Designing a minibinder against an OmpA family protein from Porphyromonas gingivalis

This site posed the problem of covering greasy side chains while satisfying the charges scattered around them. On the target, an OmpA family protein from Porphyromonas gingivalis, leucine, isoleucine and phenylalanine lay close to glutamates, lysines and arginines, across a surface of helices, strands and loops.

Target sequence: HHHHSSGVDLGTENLYFQSLQNIFYDFDKATLRPESMKSLDELIRILTDNPDIRIELGSHADRKGPDAYNLGLSDRRAKSVVDYLTSRGIAADRLTWKGYGKSVPKTVTAKIAERHDFLKEGDVLTEEFVAPLTEEQQSVCDQLNRRTEFRVIE

Starting binder, 94 residues: ELIFYPNPKKINFKNKKDLRRFLGAMFVIRSFLAILLSGDYEFDDDEFLEMEDNFDDALDFLEEKYGVKFPEGLDLSDPEDVEELYEMMKSVLQ

Folding the sequences together gives this model.
């Protein structure tokens, strides 16, 4: 049985998000790509086979545009996933979803840092971090921030 | 040599959080394999590499935490190997 320790409650959601399948979107769109539907079909099978499982998903936007617009876009992205799942028989009370806009930027993993020499493991891709980068480097960071993540919860 | 994953009914999960992390890892692995088998996907390089990272992390998690062993020599560029692993992963929860 786990107990409170420094960082457990605060860090748990982020750890789980990073370990789940990402759903990617085209710039400025909330429409699901066909390949994301393949991923969601597998999720549906797992949820159907494990009826006690609930999931939480978080959708994120890159740093471009006003905060309110990005919250709306990320909410629509999360809703597109929820609508796909519920239209295929998953009960809505098994799903928790939220659009985060740009409020929870991506944290660079060791593997991401290996592929991009301007990044180090643990870098957080905030507006402040990204703003002084080259256009090419900014594009990498914006794509990494533009994501939907899942985690299995209670 | 093919090594089947442990039967989930025999794994002693410490709590529901461990069970849910196991199922999350299974989801990551199965969804990536399903995408590869579809053959009809459009990801840019960074998107695909991130999915591959998540897949690798899920495999590492299952091996480290539960001793699950994956077949040696699987080539994910080979559709027959991808299908073999996908079918094995589907059977783990049966």
């Amino acid at each position: 049985h786990h107990h409170h320790s420094s960082g457990v409650d605060l860090g748990t959601e982020n750890l789980y998000f990073q370990s789940l399948q990402n759903i990617f979107y085209d710039f400025d769109k909330a429409t699901l790509r066909p390949e994301s539907m393949k991923s969601l079909d597998e999720l549906i099978r797992i949820l159907t086979d494990n009826p006690d499982i609930r999931i939480e998903l978080g959708s994120h936007a890159d740093r471009k545009g006003p905060d309110a617009y990005n919250l709306g876009l990320s909410d629509r992205r999360a809703k597109s996933v929820v609508d796909y799942l519920t239209s295929r028989g998953i009960a809505a009370d098994r799903l928790t979803w939220k659009g985060y806009g740009k409020s929870v930027p991506k944290t660079v993993t060791a593997k991401i840092a290996e592929r991009h020499d301007f990044l180090k493991e643990g870098d957080v891709l905030t507006e402040e971090f990204v703003a002084p980068l080259t256009e090419e480097q900014q594009s990498v960071c914006d794509q990494l921030n533009r994501r939907t993540e899942f985690r299995v919860i209670e | 040599e093919l090594i089947f994953y442990p039967n989930p009914k025999k794994i002693n999960f410490k709590n529901k959080k461990d069970l849910r992390r196991f199922l999350g890892a299974m989801f990551v692995i199965r969804s990536f394999l399903a995408i590869l088998l579809s053959g009809d996907y459009e990801f840019d390089d960074d998107e695909f590499l991130e999915m591959e990272d998540n897949f690798d992390d899920a495999l590492d998690f299952l091996e480290e935490k539960y001793g699950v062993k994956f077949p040696e020599g699987l080539d994910l560029s080979d559709p027959e190997d991808v299908e073999e692993l996908y079918e094995m992963m589907k059977s783990v929860l049966q």

At the start, the binder's first helix lay along the target's Glu42, Leu43, Ile46, Ile53 and Phe150. A loop crossed the target's Glu35, and the acidic second helix faced its Phe24, Lys106, Lys111 and Arg115. Every structure and every effect on binding described here came from a predictive model, and none was measured. Each mutant was built on the best design so far, the incumbent, and compared with it.

1. E42Q with D53T was predicted to be neutral, and neither change was kept. In the binder's loop, Gln42 lost the backbone hydrogen bond that glutamate had made to the target's Glu35. In the second helix, Thr53 still touched the target's Lys111 but gave up a salt bridge to Arg115. Both lost interactions therefore seemed dispensable in this setting.

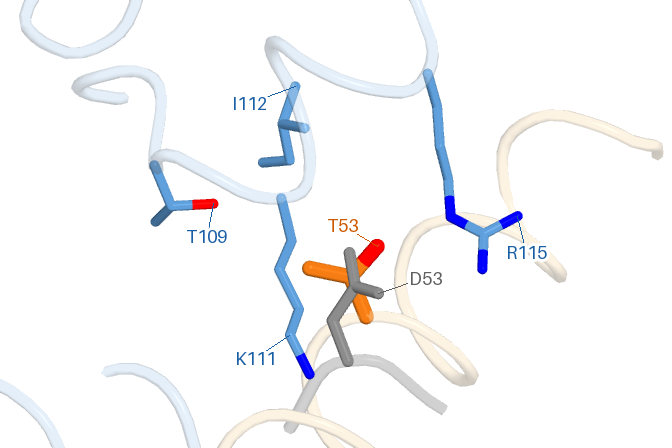
D53T beside target Thr109, Lys111, Ile112 and Arg115, with the old side chain gray, the new one orange and target residues blue. Here and below, any dashes link polar atoms that lie close in one sampled model; the description keeps to bonds found in a majority of the models.

2. N54D left predicted binding about the same and was set aside. The second-helix asparagine had only grazed the target's Gln18, and the aspartate only grazed Gln21. The new charge found no partner, which probably explains its lack of effect.

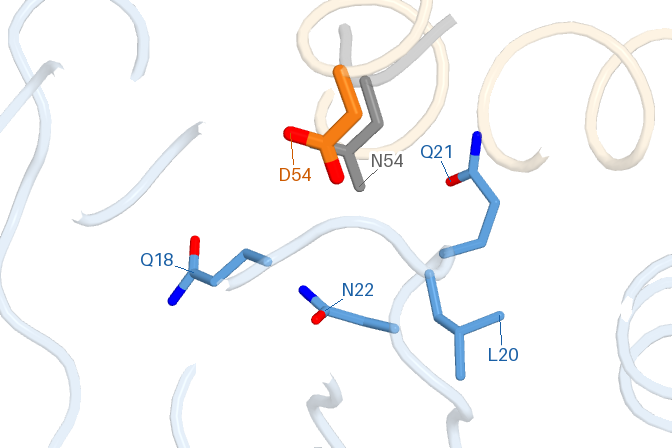
N54D with target Gln18, Leu20, Gln21 and Asn22.

3. L23K was predicted to impair binding severely. Leu23, in the binder's first helix, had rested against the target's Asn50 and Ile53. The mutant could not be placed reliably, so its contacts were unknown, but a charged amine would be a poor substitute for a branched hydrocarbon beside an isoleucine. Leucine stayed.

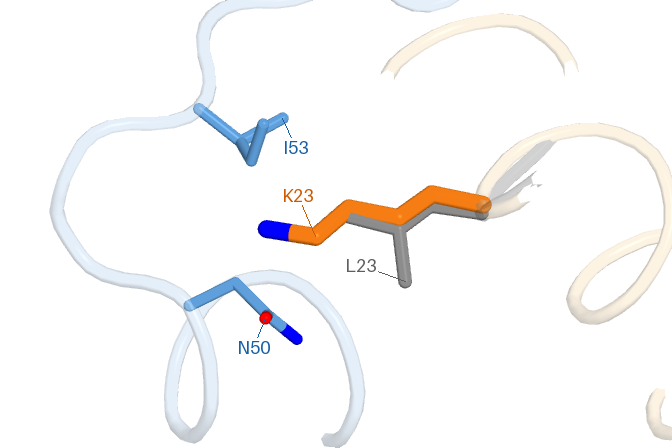
L23K, overlaid on the incumbent's pose, with target Asn50 and Ile53.

4. The mutant carrying L23S, F27N and D56Q was expected to be a far weaker binder, and it had no dependable binding mode. Besides shortening Leu23, it removed the binder's Phe27, which had covered the target's Glu42, Leu43, Ile46 and Phe150, and the acid that had paired with the target's Lys111. Replacing two hydrophobic side chains with small polar ones was the likeliest cause, although the three changes could not be separated.

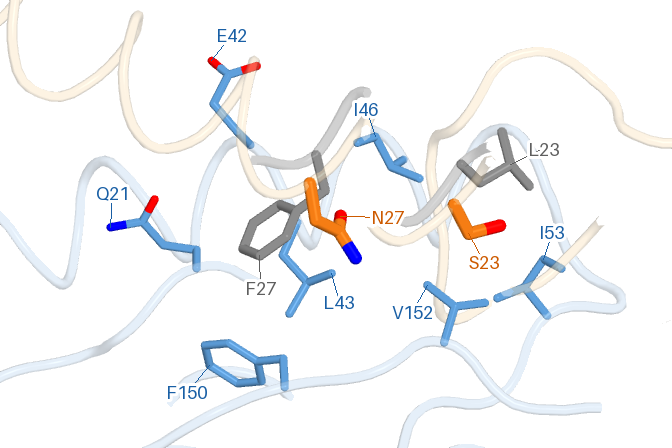
F27N and L23S, overlaid on the incumbent's pose, with target Gln21, Glu42, Leu43, Ile46, Ile53, Phe150 and Val152.

5. S31V was predicted to be strongly deleterious, leaving the binder's position uncertain. Ser31 of the first helix had sat against the target's Ser39. Valine is bulkier, branches close to the backbone and has no hydroxyl, so it may not have fitted where the two helices approached each other. Serine was retained.

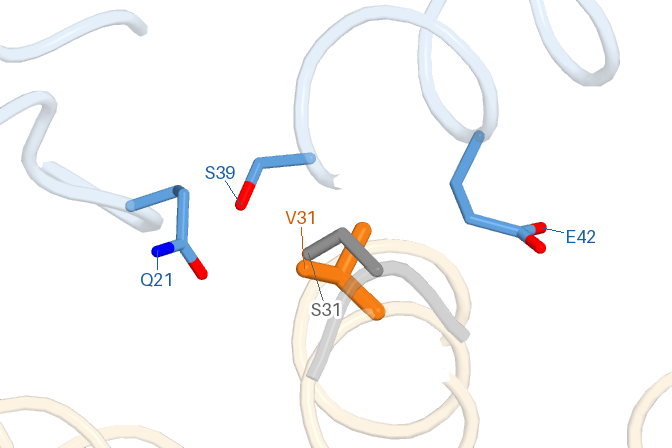
S31V with target Gln21, Ser39 and Glu42.

6. Together, V28R, R30K and E42D were predicted to impair binding and were discarded. The binder's Val28 had skimmed the target's Ser19 and Gln21, whereas Arg28 hydrogen-bonded to the backbone of Tyr16. Lys30 preserved arginine's salt bridge to the target's Glu42, while the binder's Asp42 lost the backbone bond to Glu35. That bond had also vanished in mutant 1 without penalty, so the contacts offered no clear explanation.

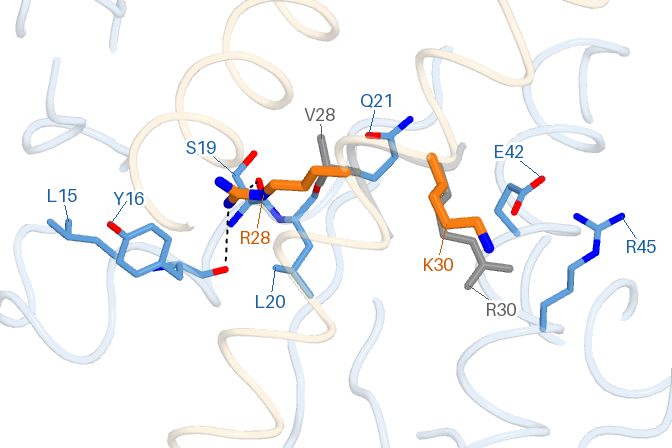
V28R and R30K with target Leu15, Tyr16, Ser19, Leu20, Gln21, Glu42 and Arg45.

7. With L23G, the binder was predicted to bind much more weakly, and no trustworthy complex emerged. Glycine left nothing to meet the target's Asn50 and Ile53, and it also tends to destabilize helices. Taken with the lysine and serine mutants, this suggested that the position needed a substantial nonpolar side chain.

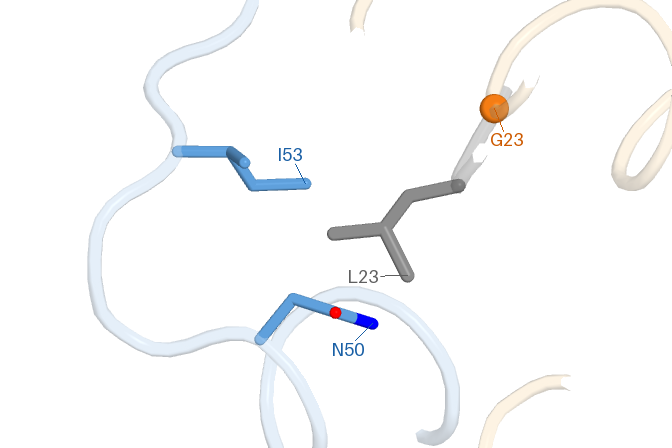
L23G with target Asn50 and Ile53.

8. G24E was predicted to improve binding, and this mutant became the incumbent. The first-helix glycine had made no consistent contact. Glutamate reached the target's strand at Phe150, Arg151 and Val152 and hydrogen-bonded to the Val152 backbone. Filling this gap, with an acid near an arginine, apparently outweighed the loss of a hydrogen bond from the binder's Asp46 to the target's His116.

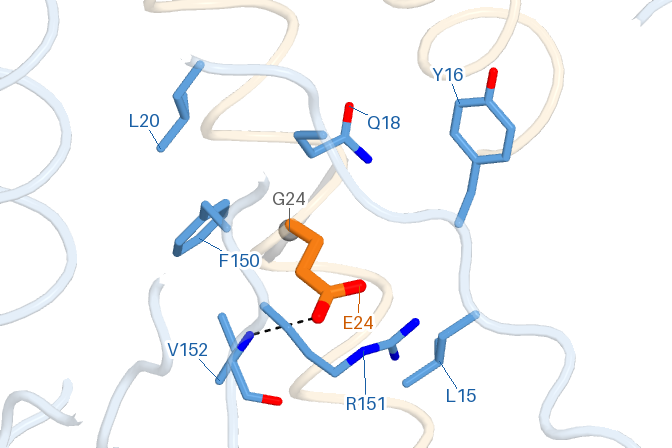
G24E with target Leu15, Tyr16, Gln18, Leu20, Phe150, Arg151 and Val152.

9. Combining R21E, Y41F and F43V was predicted to be neutral, so the incumbent stood. Reversing the charge at binder position 21 broke a salt bridge to the target's Glu13 and left only a glancing contact with Asn14. In the loop, Phe41 and Val43 leaned on the target's Glu35 as their predecessors had, suggesting that this contact needed neither the tyrosine hydroxyl nor a ring at position 43.

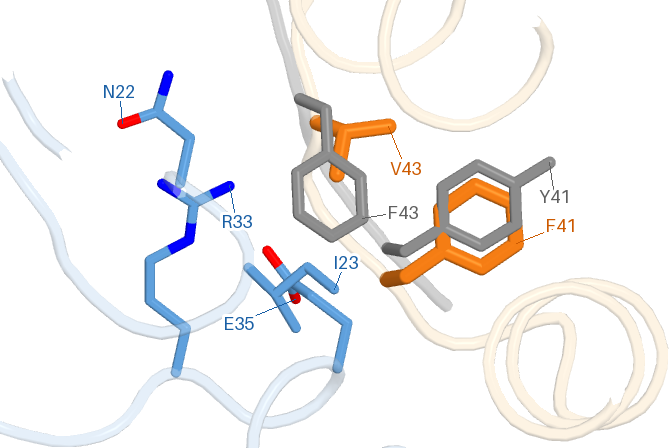
F43V and Y41F with target Asn22, Ile23, Arg33 and Glu35.

10. R20Y plus F61Y was expected to give a stronger binder, and both changes were carried forward. The binder's Arg20 had lain against the target's Val152 and Ile153; tyrosine kept those contacts and added Ile53 and Glu154. A broad ring plausibly suited this mostly aliphatic patch better than a charged side chain did. However, Tyr61 in the second helix also met the target's Tyr16, where phenylalanine had made no lasting contact, so either change could have been responsible.

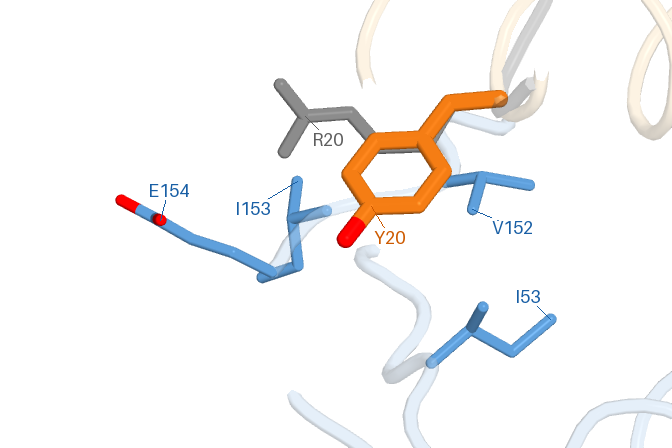
R20Y with target Ile53, Val152, Ile153 and Glu154.

11. R30Y, E42N and L49F together were predicted to be deleterious and were dropped. The binder's Tyr30 touched the target's Glu42 and Arg45, removing a like-charge approach to Arg45 but sacrificing the salt bridge to Glu42. The binder's Asn42 made a backbone hydrogen bond to Glu35, and Phe49 lay against the target's Arg115 as leucine had. The missing salt bridge was a reasonable suspect, though it was not tested alone.

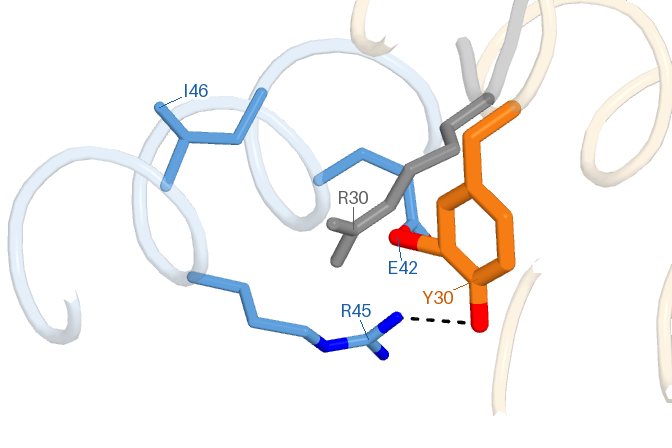
R30Y with target Glu42, Arg45 and Ile46.

12. D44F with N54K was predicted to impair binding drastically, with no reliable placement of the binder. Its Asp44 had only brushed the target's Gln143, and its Asn54 the target's Gln18 and Ser19, so the old contacts did not account for the result. Both changes made the binder less negative near a basic part of the target, which may have mattered. Neither was kept.

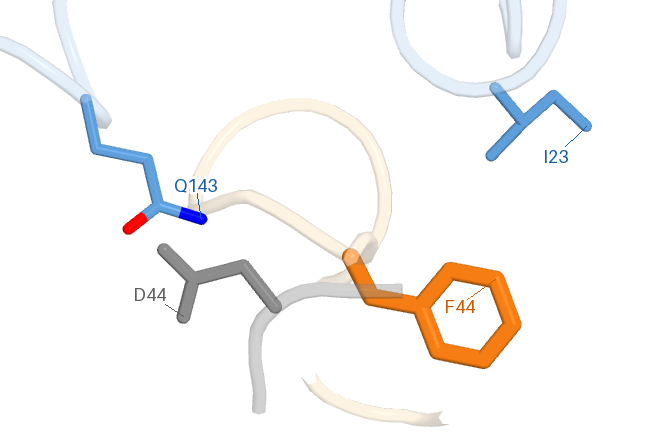
D44F, overlaid on the incumbent's pose, with target Ile23 and Gln143.

13. For E24Q, the prediction was much weaker binding. In the incumbent, the binder's Glu24 formed a salt bridge with the target's Arg151 and a hydrogen bond to the Val152 backbone. Glutamine made neither, contacting the target's Tyr16 and the Gln18 backbone instead, and the binder's Arg21 lost its hold on the same strand. Since glycine had been tolerated here, the inference was that a side chain this long needed the negative charge to seat it against the strand. Glutamate stayed.

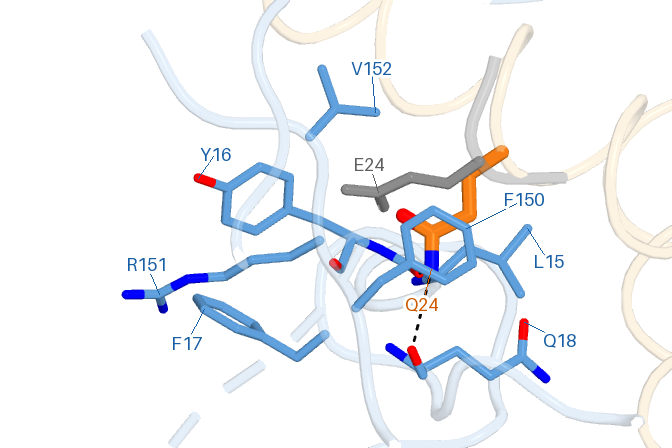
E24Q with target Leu15, Tyr16, Phe17, Gln18, Phe150, Arg151 and Val152.

14. The mutant with F43L, E50D and L93M was predicted to bind more tightly and became the incumbent. The binder's Glu50 had by then been only loosely engaged, whereas the shorter Asp50 hydrogen-bonded to the target's Asn22, lay against Phe24 and paired with Lys106. Leu43 met the target's Glu35, where phenylalanine had met Ile23 and Arg33, and Met93 in the third helix newly grazed the target's Ile46 and Asn50. The binder's Asp53 and Asp57 lost salt bridges to Arg115 and Lys111. Asp50 offered the most persuasive explanation, but no mutant isolated it.

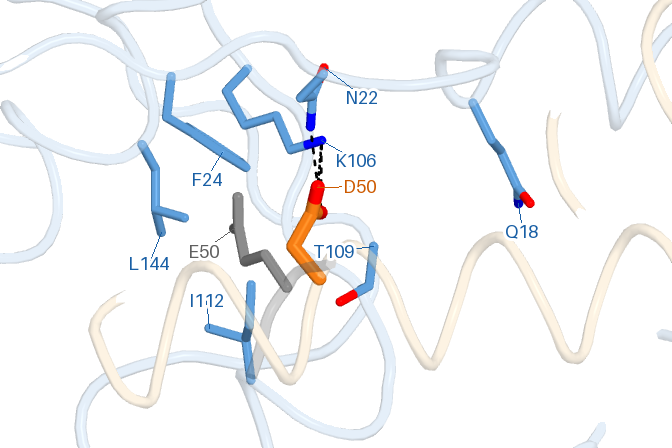
E50D with target Gln18, Asn22, Phe24, Lys106, Thr109, Ile112 and Leu144.

15. A58K was predicted to be neutral and was not adopted. The second-helix alanine had no regular partner, while lysine reached the target's Ser19 and hydrogen-bonded to it. Such a bond may barely repay the cost of ordering a flexible side chain and displacing water.

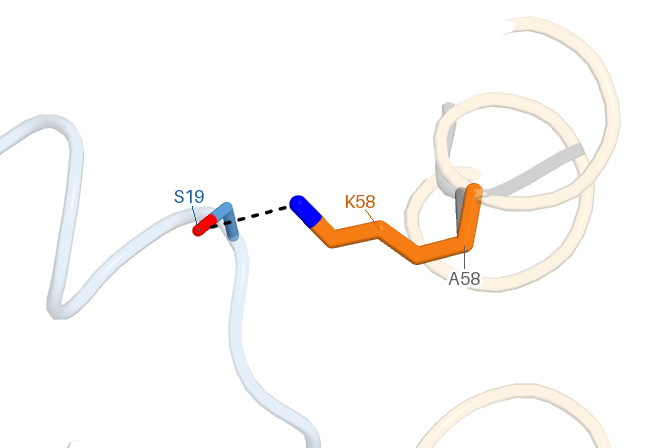
A58K with target Ser19.

16. F27M made little difference to predicted binding, and phenylalanine remained. The binder's Met27 kept contact with the target's Gln21, Leu43, Ile46 and Phe150, losing only Ser39 and Glu42. Covering the hydrophobic residues thus appeared to matter more than having an aromatic ring.

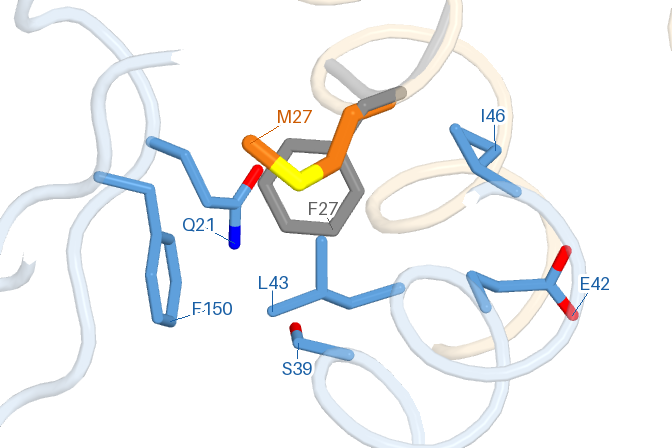
F27M with target Gln21, Ser39, Glu42, Leu43, Ile46 and Phe150.

17. E42Q with E64R was expected to bind about as well as the incumbent, which was retained. The binder's Gln42 preserved the contact with the target's Pro34 and the backbone bond to Glu35, while removing a like-charge approach to Asp26. Arg64 had no consistent partner, and the glutamate it replaced had scarcely reached the target's Leu10. Neither charge seemed to count for much.

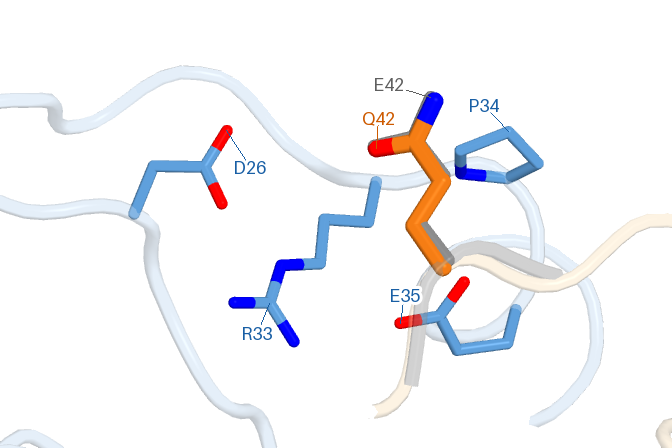
E42Q with target Asp26, Arg33, Pro34 and Glu35.

The best design overall was mutant 14, carrying R20Y, G24E, F43L, E50D, F61Y and L93M. It was predicted to bind far more tightly than the starting design, with a confidently modelled interface.

Final binder: ELIFYPNPKKINFKNKKDLYRFLEAMFVIRSFLAILLSGDYELDDDEFLDMEDNFDDALDYLEEKYGVKFPEGLDLSDPEDVEELYEMMKSVMQ

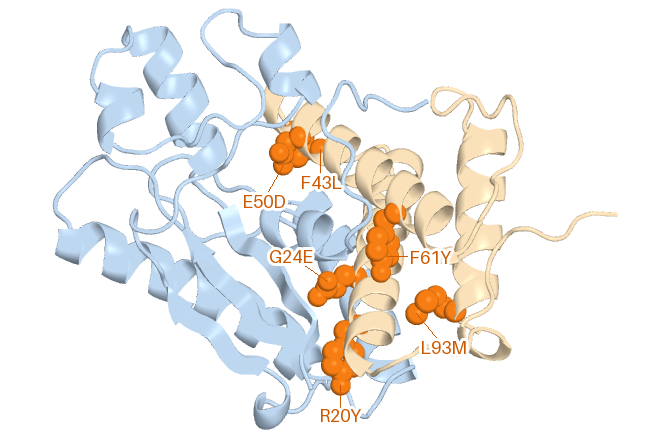
The final complex, with the target pale blue, the binder pale orange and side chains that differ from the start as orange spheres.

What the predictions favored above all was a first helix closely matched to the target. That meant leucine at binder position 23 against Asn50 and Ile53, phenylalanine or methionine at 27 over Leu43, Ile46 and Phe150, and a small serine at 31 against Ser39. Glutamate at 24, engaging Arg151 and the Val152 backbone, was the only change predicted to be beneficial on its own. With less certainty, the predictions favored tyrosine at 20 over Ile53, Val152 and Ile153, and a positive charge at 30 opposite the target's Glu42.

The preferred second helix stayed acidic, with Glu47 pairing with the target's Arg33, Asp50 with Lys106, and other acids with Lys111 and Arg115, although individual bridges to those last two could be spared. The binder's Tyr61 deserved caution, because its partners Leu15 and Tyr16 lay in what looked like a purification tag on the target. Loop positions 41 to 43 accepted several side chains. The predictions argued against charged or very small residues at 23, glutamine at 24, valine at 31, and the pairing of phenylalanine at 44 with lysine at 54.